# Nanobody mutations against archaeal 30S ribosomal protein S15

Target sequence: MARWKTGKRPSKGRRPPAQPQKRIKKLNESRQVHFKYDLSRILSETDLEEGQKNSLTASLLVISTRRGIAEAKEYLKGKVEDGVIDESLYDKITSLLDRYSKWR

Starting nanobody, numbered sequentially along the chain: QVQLQESGGGLVQAGGSLRLSCAASGRLSSNYDMAWFRQTPGKEREFVAAISSSGGSTLYADSVKGRLTISRGNAKNTVSLQMNVLKPDDTAVYYCAALDFSSGRIEVYWGQGTQVTVSS

In silico complex, binder last:
């Protein structure tokens, strides 16, 4: 495991090497209800306000279905940088996005 | 900073129609989507429809297909939601969103919402 001089947690979840293909990983729409349920459970353990939970959930759903999982993760990374969510929550949500994703 | 303003909400009888509008002020990149969501008290915000900046790509929730239509407005950075054959279940606060996919940072901007009430 790589050790970081700044004390930052190294990301093990970097993307696999890109294949030369036109498919993009997106949220599996047929599993969206289960994704929302699991996400709600994760967020219920945080001190985020209900409005923040609602907007975060809505944003993740529309980004991951219209664009892709990579863009949803990039959005979340911005939220970590702003201090809205921490690295632990980032890891949980990105793992959930991967679990409910499929190639398109 | 981008600000969104919804308009066109109100009270309407079941079977009736409303047209919502949303205008974004401020700077959006050339790579953005606009969307409508709705929310009732105690429930999660529900996706309704989305449209690309050019208007060439749309997406609808299954629950609204055939009754609600998203379109780009005539004015820059505007979107409309034509709502037909309204049902009491369509009663909600409707939120406009702009999703800016510029390089470096993805931002989502939300409006303050407009109330739609459909009486039976």
């Amino acid at each position: 495991m790589a050790r970081w001089k700044t004390g930052k947690r190294p990301s093990k979840g970097r993307r696999p090497p890109a294949q030369p293909q036109k498919r993009i990983k997106k949220l599996n729409e047929s599993r969206q209800v289960h994704f929302k349920y699991d996400l709600s459970r994760i967020l219920s353990e945080t001190d985020l306000e209900e409005g923040q939970k609602n907007s975060l959930t809505a944003s993740l759903l529309v980004i991951s279905t219209r664009r892709g999982i990579a863009e949803a993760k990039e959005y979340l990374k911005g939220k970590v940088e702003d201090g809205v969510i921490d690295e632990s929550l980032y890891d949980k949500i990105t793992s959930l996005l991967d679990r409910y994703s499929k190639w398109r | 900073q981008v600000q969104l303003q919804e308009s066109g909400g109100g009270l309407v009888q079941a079977g009736g129609s409303l047209r919502l509008s949303c205008a974004a002020s401020g700077r959006l990149s050339s790579n953005y989507d606009m969307a409508w969501f709705r929310q009732t008290p105690g429930k999660e915000r529900e996706f309704v429809a989305a449209i690309s900046s050019s208007g060439g790509s749309t997406l609808y929730a299954d629950s609204v297909k055939g009754r609600l239509t998203i379109s780009r407005g005539n004015a820059k950075n505007t979107v409309s939601l034509q709502m037909n054959v309204l049902k009491p279940d369509d009663t909600a606060v409707y939120y406009c969103a702009a999703l800016d996919f510029s390089s470096g940072r993805i931002e989502v901007y939300w409006g303050q919402g407009t109330q739609v009430t459909v009486s039976s």

All structures and binding effects here are computed predictions that only experiments could confirm.

## I106V

What does I106V, in the binder's CDR3, do to the starting design?

Predicted affinity increases, making this variant the incumbent, the best design so far. Val106 packs against the target's Glu71, Glu74 and Tyr75, just as isoleucine did. Elsewhere, binder Asp33 gains packing on target Arg66, binder Glu107 comes near the like-charged target Asp82, and binder Arg105 loses its hydrogen bond to the backbone of target Gly78. The smaller side chain may fit more easily, but these mixed changes do not clearly explain the gain.

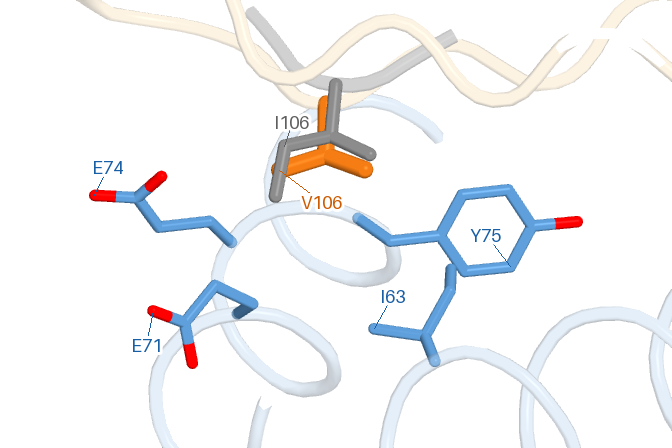
I106V beside target Ile63, Glu71, Glu74 and Tyr75, with the old side chain gray, the new one orange and target residues blue. The close-ups each come from a single predicted structure, whose polar contacts are dashed; a bond that most other predictions lack is treated as absent in the text.

## V108Q

How does the incumbent respond to V108Q, also in CDR3?

The modelled interaction gets much weaker, and the mutation is dropped. Val108 packs against the target's Ser59 and Tyr75, whereas the glutamine variant cannot be placed on the target with confidence. A longer, polar side chain probably suits this spot poorly, though no reliable contacts are available to show why.

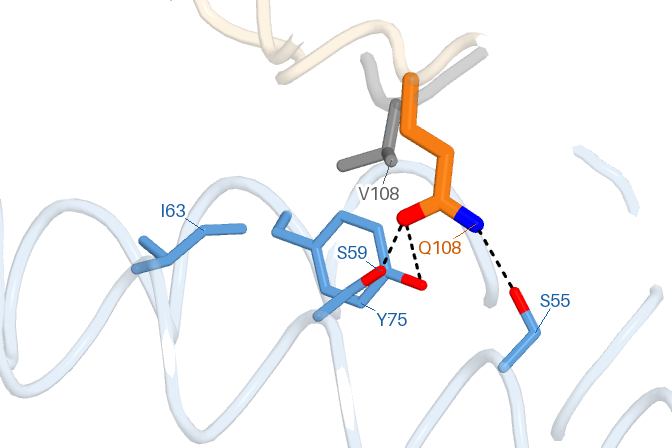
V108Q with target Ser55, Ser59, Ile63 and Tyr75.

## S53E

What follows when S53E adds a negative charge to CDR2?

Predicted affinity is essentially unchanged, so the incumbent stays. Neither serine nor glutamate at this position keeps a consistent contact with the target, and the added packing of binder Leu59 on target Arg66 brings no evident benefit. The new charge seems to have no partner within reach.

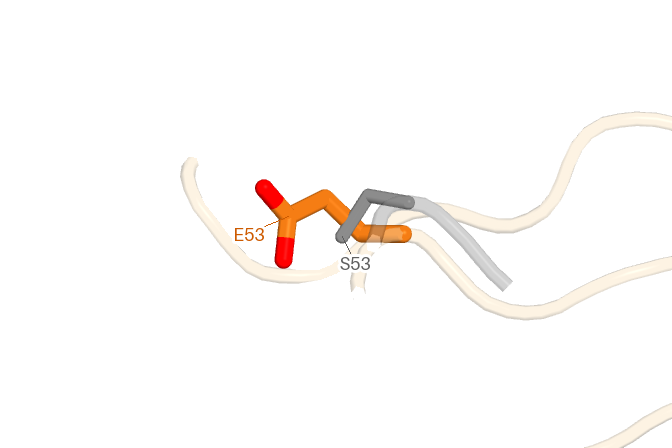
S53E, with no target residue close enough to draw.

## Y32W

Does Y32W, which enlarges an aromatic side chain in CDR1, make a difference?

The modelled interaction stays about as strong, and Tyr32 is retained. Tyrosine only grazes the target's Arg67, and tryptophan does the same. The larger ring apparently finds no extra surface to cover.

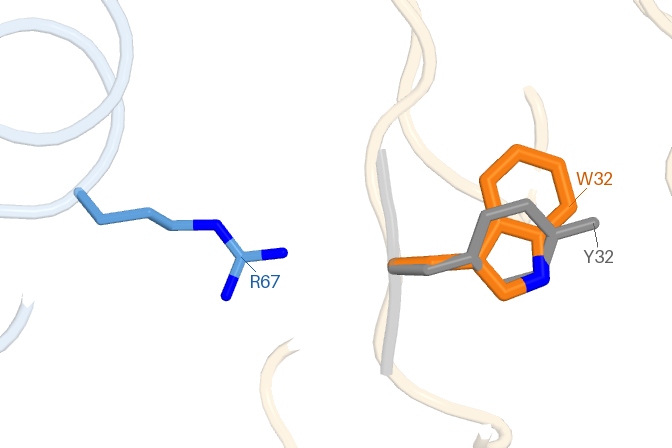
Y32W near target Arg67.

## F101N

What happens when F101N puts a small amide in place of a CDR3 ring?

Predicted affinity decreases, and the incumbent stands. Phe101 lies against the target's Ile63, Arg67 and Glu71, while asparagine merely brushes the last two. The binder's Leu99 and Val106 pick up packing on target Arg67 and Ile63 respectively, but its Asp33 and Phe47 lose packing on target Arg66 and Val62. The ring probably supplies a broad nonpolar face that asparagine cannot replace.

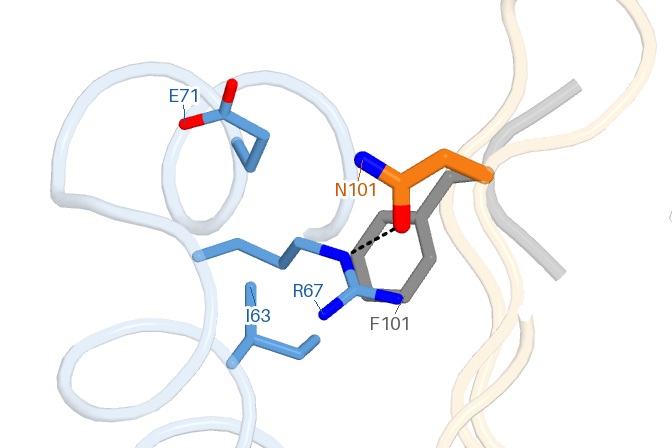
F101N with target Ile63, Arg67 and Glu71.

## D33A and S57R

How does a variant combining D33A in CDR1 with S57R in CDR2 fare?

Its modelled interaction is far weaker, so neither mutation is kept. In the incumbent, Asp33 forms salt bridges with the target's Arg66 and Arg67, and Ser57 hydrogen-bonds to Arg66. The variant has no dependable binding pose. Removing a negative charge and adding a positive one beside these arginines could each do harm, and their effects cannot be separated here.

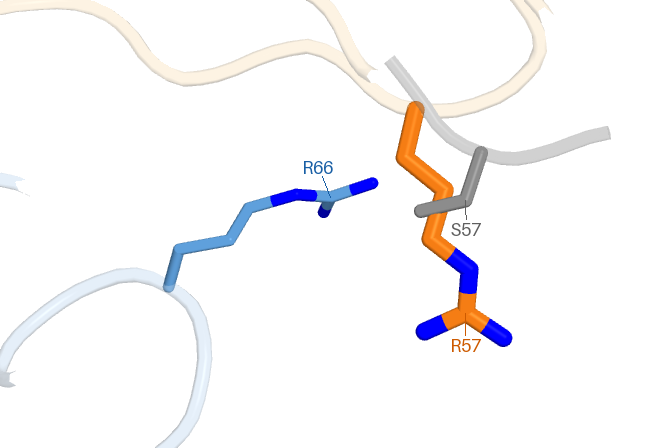
S57R near target Arg66.

## S57V

What is the effect of S57V alone, in CDR2?

Predicted affinity decreases sharply, and serine stays. Ser57 hydrogen-bonds to the target's Arg66 through both backbone and side chain, whereas valine makes only glancing contact. Binder Asp33 also loses its packing on that arginine. Valine has no side-chain oxygen, which suggests that Arg66 needs a polar partner here.

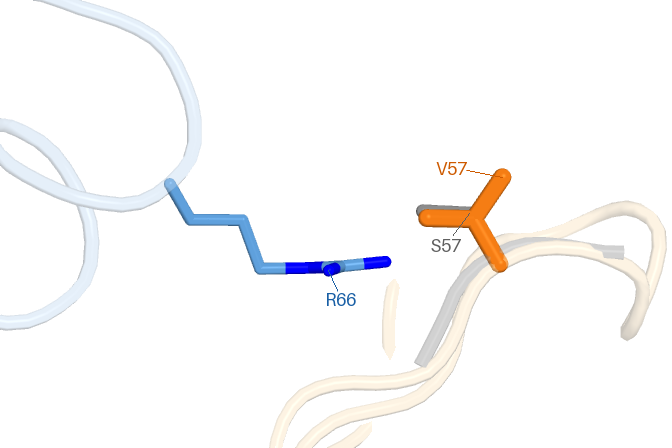
S57V beside target Arg66.

## S57E

And if the same position takes glutamate, as S57E?

Predicted affinity holds roughly level, leaving the incumbent in place. Glu57 trades serine's hydrogen bonds to target Arg66 for a salt bridge with it. Together with the valine result, this suggests that an oxygen able to engage the arginine matters more than whether it is charged.

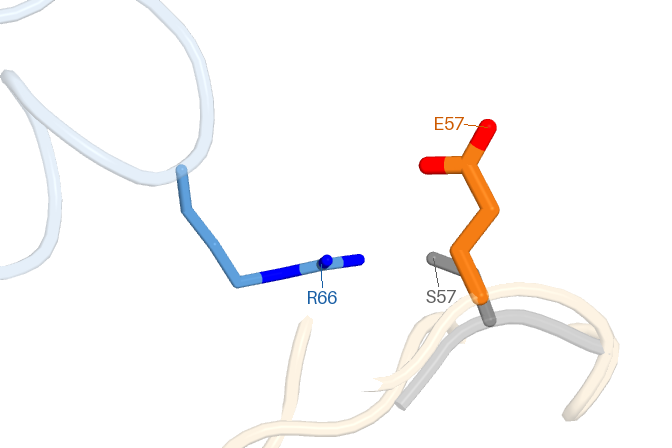
S57E beside target Arg66.

## V108I

What comes of lengthening a CDR3 side chain by one carbon with V108I?

The modelled interaction gets much weaker, and Val108 remains. Valine packs against the target's Ser59 and Tyr75; isoleucine keeps Ser59 but contacts Ile63 instead of Tyr75. Both side chains are hydrophobic, so shape is the likely problem. As glutamine also fared badly, the site may have room only for something compact.

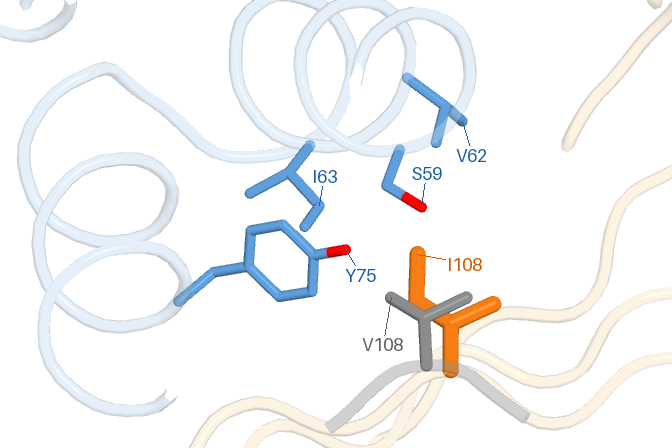
V108I among target Ser59, Val62, Ile63 and Tyr75.

## D33E and A50L

What do D33E in CDR1 and A50L in CDR2 do together?

Predicted affinity increases, and both join Val106 in the new incumbent. Glu33 preserves the salt bridges to target Arg66 and Arg67, and Leu50 packs on Arg66 as alanine did. Binder Gln39 and Val108 gain packing on target Asn54 and Ile63 respectively, and binder Trp110 gains a hydrogen bond to target Ser59, although binder Ser57 loses its backbone hydrogen bond to Arg66. The longer side chains may fit around the arginines better, but neither mutation can be credited alone.

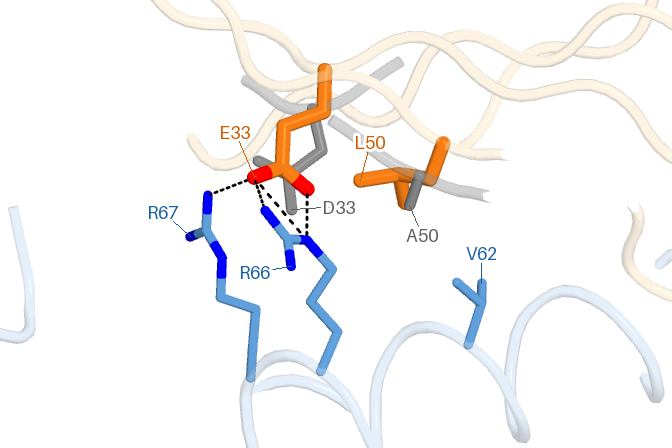
D33E and A50L with target Val62, Arg66 and Arg67.

## V108I with Glu33 and Leu50

How does V108I behave in this new background?

Predicted affinity decreases, so valine is kept again. Val108 now reaches the target's Ser59, Ile63 and Tyr75, and isoleucine once more gives up Tyr75. Binder Arg105 also loses a salt bridge to target Glu81. Losing the tyrosine contact in both backgrounds supports the idea that valine's shape suits this site.

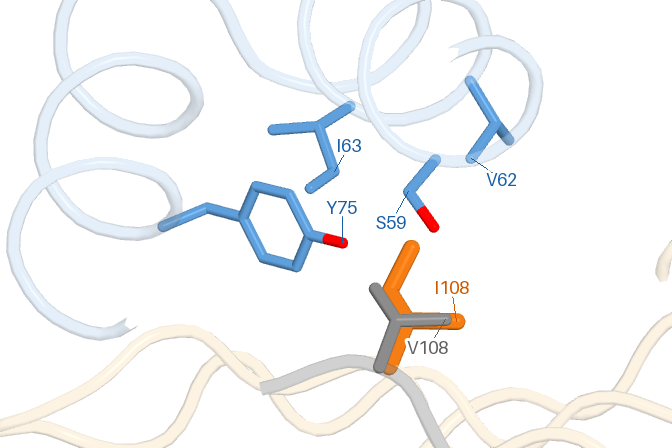
V108I in the updated binder, among target Ser59, Val62, Ile63 and Tyr75.

## L50E and G104P

What results from pairing L50E in CDR2 with G104P in CDR3?

The modelled interaction gets weaker, and the pair is discarded. Glu50 keeps the packing on target Arg66 and adds a salt bridge, while binder Gln39 gains a hydrogen bond to target Asn54. However, Pro104 loses glycine's faint contact with target Glu74, and binder Val106 stops packing on that residue too. Proline might constrain the loop, or glutamate might be costly to bury; this variant cannot tell us which.

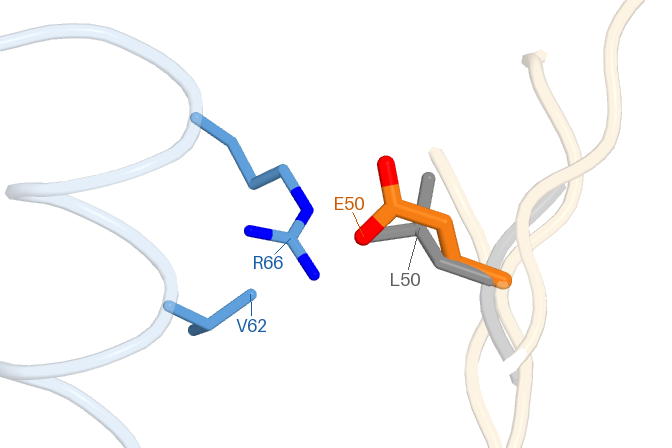
L50E with target Val62 and Arg66.

## N31D

How does N31D, turning an amide into an acid in CDR1, affect the incumbent?

The modelled interaction gets stronger, and Asp31 is carried forward in a new incumbent. Asn31 hydrogen-bonded to target Arg67 in the starting design but has no stable contact by this stage. Aspartate, nearly the same size, forms a salt bridge with that arginine. This pairing plausibly outweighs the loss of packing between binder Gln39 and target Asn54.

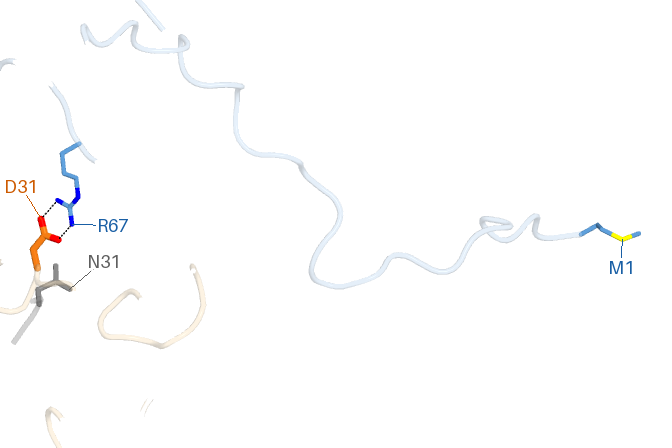
N31D with target Met1 and Arg67.

## F101L and G104A

What happens when CDR3 takes both F101L and G104A?

Predicted affinity decreases, and neither is adopted. The binder shifts on the target: Leu101 packs on Val62 in place of phenylalanine's Ile63, Arg67 and Glu71, and Ala104 skims Tyr75 rather than Glu74. The binder's framework finds new contacts with target Ser40, Asn54 and Leu61, but binder Glu33 loses its salt bridge to target Arg67 and binder Phe37 leaves target Val62. Either the missing ring or the less flexible loop could cause the shift.

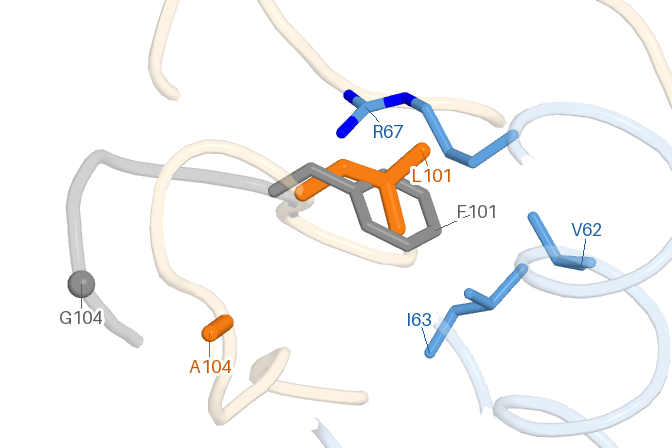
F101L and G104A with target Val62, Ile63 and Arg67, the old binder laid onto the new pose.

## F101I

What does F101I do as a single CDR3 mutation?

The modelled interaction becomes far weaker, so Phe101 stays. Isoleucine packs on target Arg67 but misses Ile63 and Glu71. The binder also loses the Asp31 salt bridge, the Ser57 hydrogen bond and Phe47's packing on target Val62. None of the replacements at position 101 covers the patch that phenylalanine does, suggesting that its flat, wide ring matters beyond hydrophobicity alone.

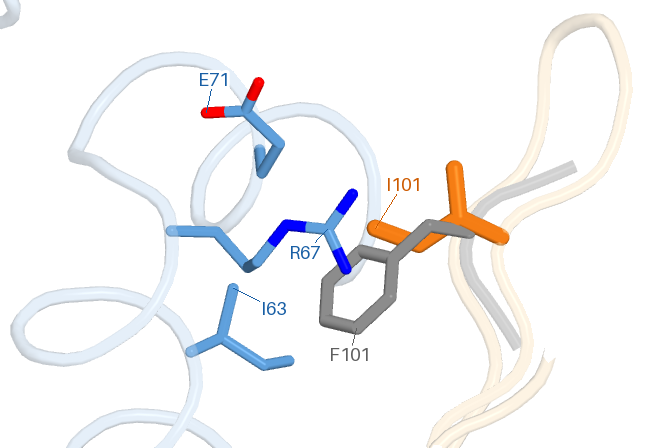
F101I with target Ile63, Arg67 and Glu71.

## E33N

How does the neutral substitution E33N in CDR1 turn out?

Predicted affinity decreases steeply, and Glu33 is retained. Glutamate packs on target Arg66 and forms salt bridges with both Arg66 and Arg67, while asparagine hardly reaches Arg67. New packing of binder Leu99 on target Ile63 does not compensate. Since the similarly sized aspartate also made those salt bridges, the missing charge is the likely cause.

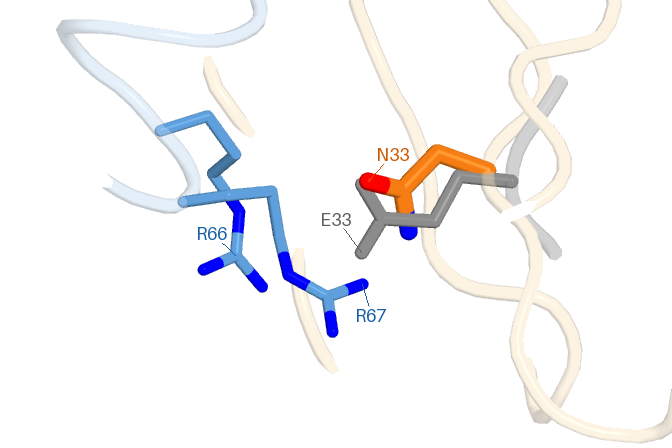
E33N beside target Arg66 and Arg67.

## V106W

What is the effect of a bulky ring in CDR3, through V106W?

The modelled interaction gets much weaker, and the incumbent is unchanged. Val106 now packs against target Ile63, Glu71 and Tyr75; tryptophan keeps the first two but exchanges Tyr75 for Arg67. Binder Asp31 loses its salt bridge to Arg67, and binder Glu33 and Phe47 lose packing on target Arg66 and Val62. The ring probably crowds the interface, consistent with the earlier preference for valine over isoleucine.

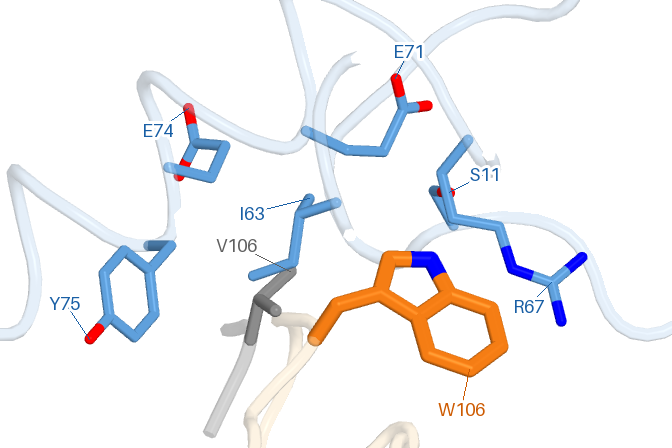
V106W with target Ser11, Ile63, Arg67, Glu71, Glu74 and Tyr75.

## D31K

What follows from reversing a CDR1 charge with D31K?

Predicted affinity decreases, so Asp31 remains. Its salt bridge to target Arg67 disappears, and lysine finds no lasting partner. Binder Arg105 regains its hydrogen bond to the backbone of target Gly78, but the binder's Glu33 packing and Ser57 hydrogen bond at target Arg66 are lost. With aspartate outperforming both asparagine and lysine, this position appears to favor a charge opposite to the arginine's.

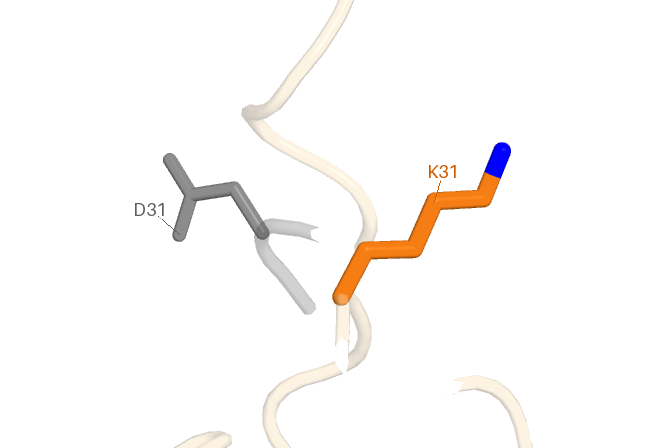
D31K, with the old binder laid onto the new pose and no target residue close enough to draw.

## What this target wants from a binder

The best design overall carries N31D, D33E, A50L and I106V. Its predicted affinity is far higher than the starting nanobody's, and its interface is modelled with confidence.

Final sequence: QVQLQESGGGLVQAGGSLRLSCAASGRLSSDYEMAWFRQTPGKEREFVALISSSGGSTLYADSVKGRLTISRGNAKNTVSLQMNVLKPDDTAVYYCAALDFSSGRVEVYWGQGTQVTVSS

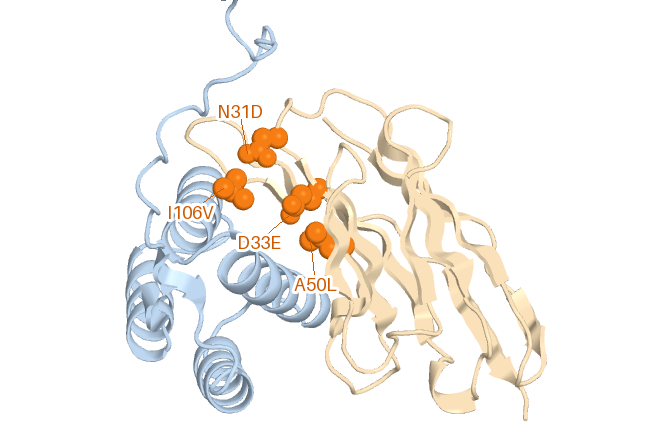
The whole final complex, with the target pale blue, the binder pale orange and side chains that differ from the start as orange spheres.

At the target's helical Arg66 and Arg67, the predictions favor acids at binder positions 31 and 33, and serine or glutamate at 57. Binder Leu50 packs on Arg66, though its benefit is seen only together with D33E.

Across the target's Ser59, Ile63, Glu71 and Tyr75, they favor close-fitting nonpolar side chains: phenylalanine at binder position 101 and compact valines at 106 and 108. The binder's Phe37, Phe47, Leu99 and Trp110 extend the packing over target Ser55, Ala58 and Val62, and its Arg105 pairs with target Glu81 and Asp82, although none of these is tested by mutation.

The predictions argue against removing or reversing the binder's charges facing the arginines, putting valine at 57, giving up the ring at 101, or enlarging 106 or 108. Added bulk at 32 and added charge at 53, where the binder makes little or no contact, bring no predicted gain.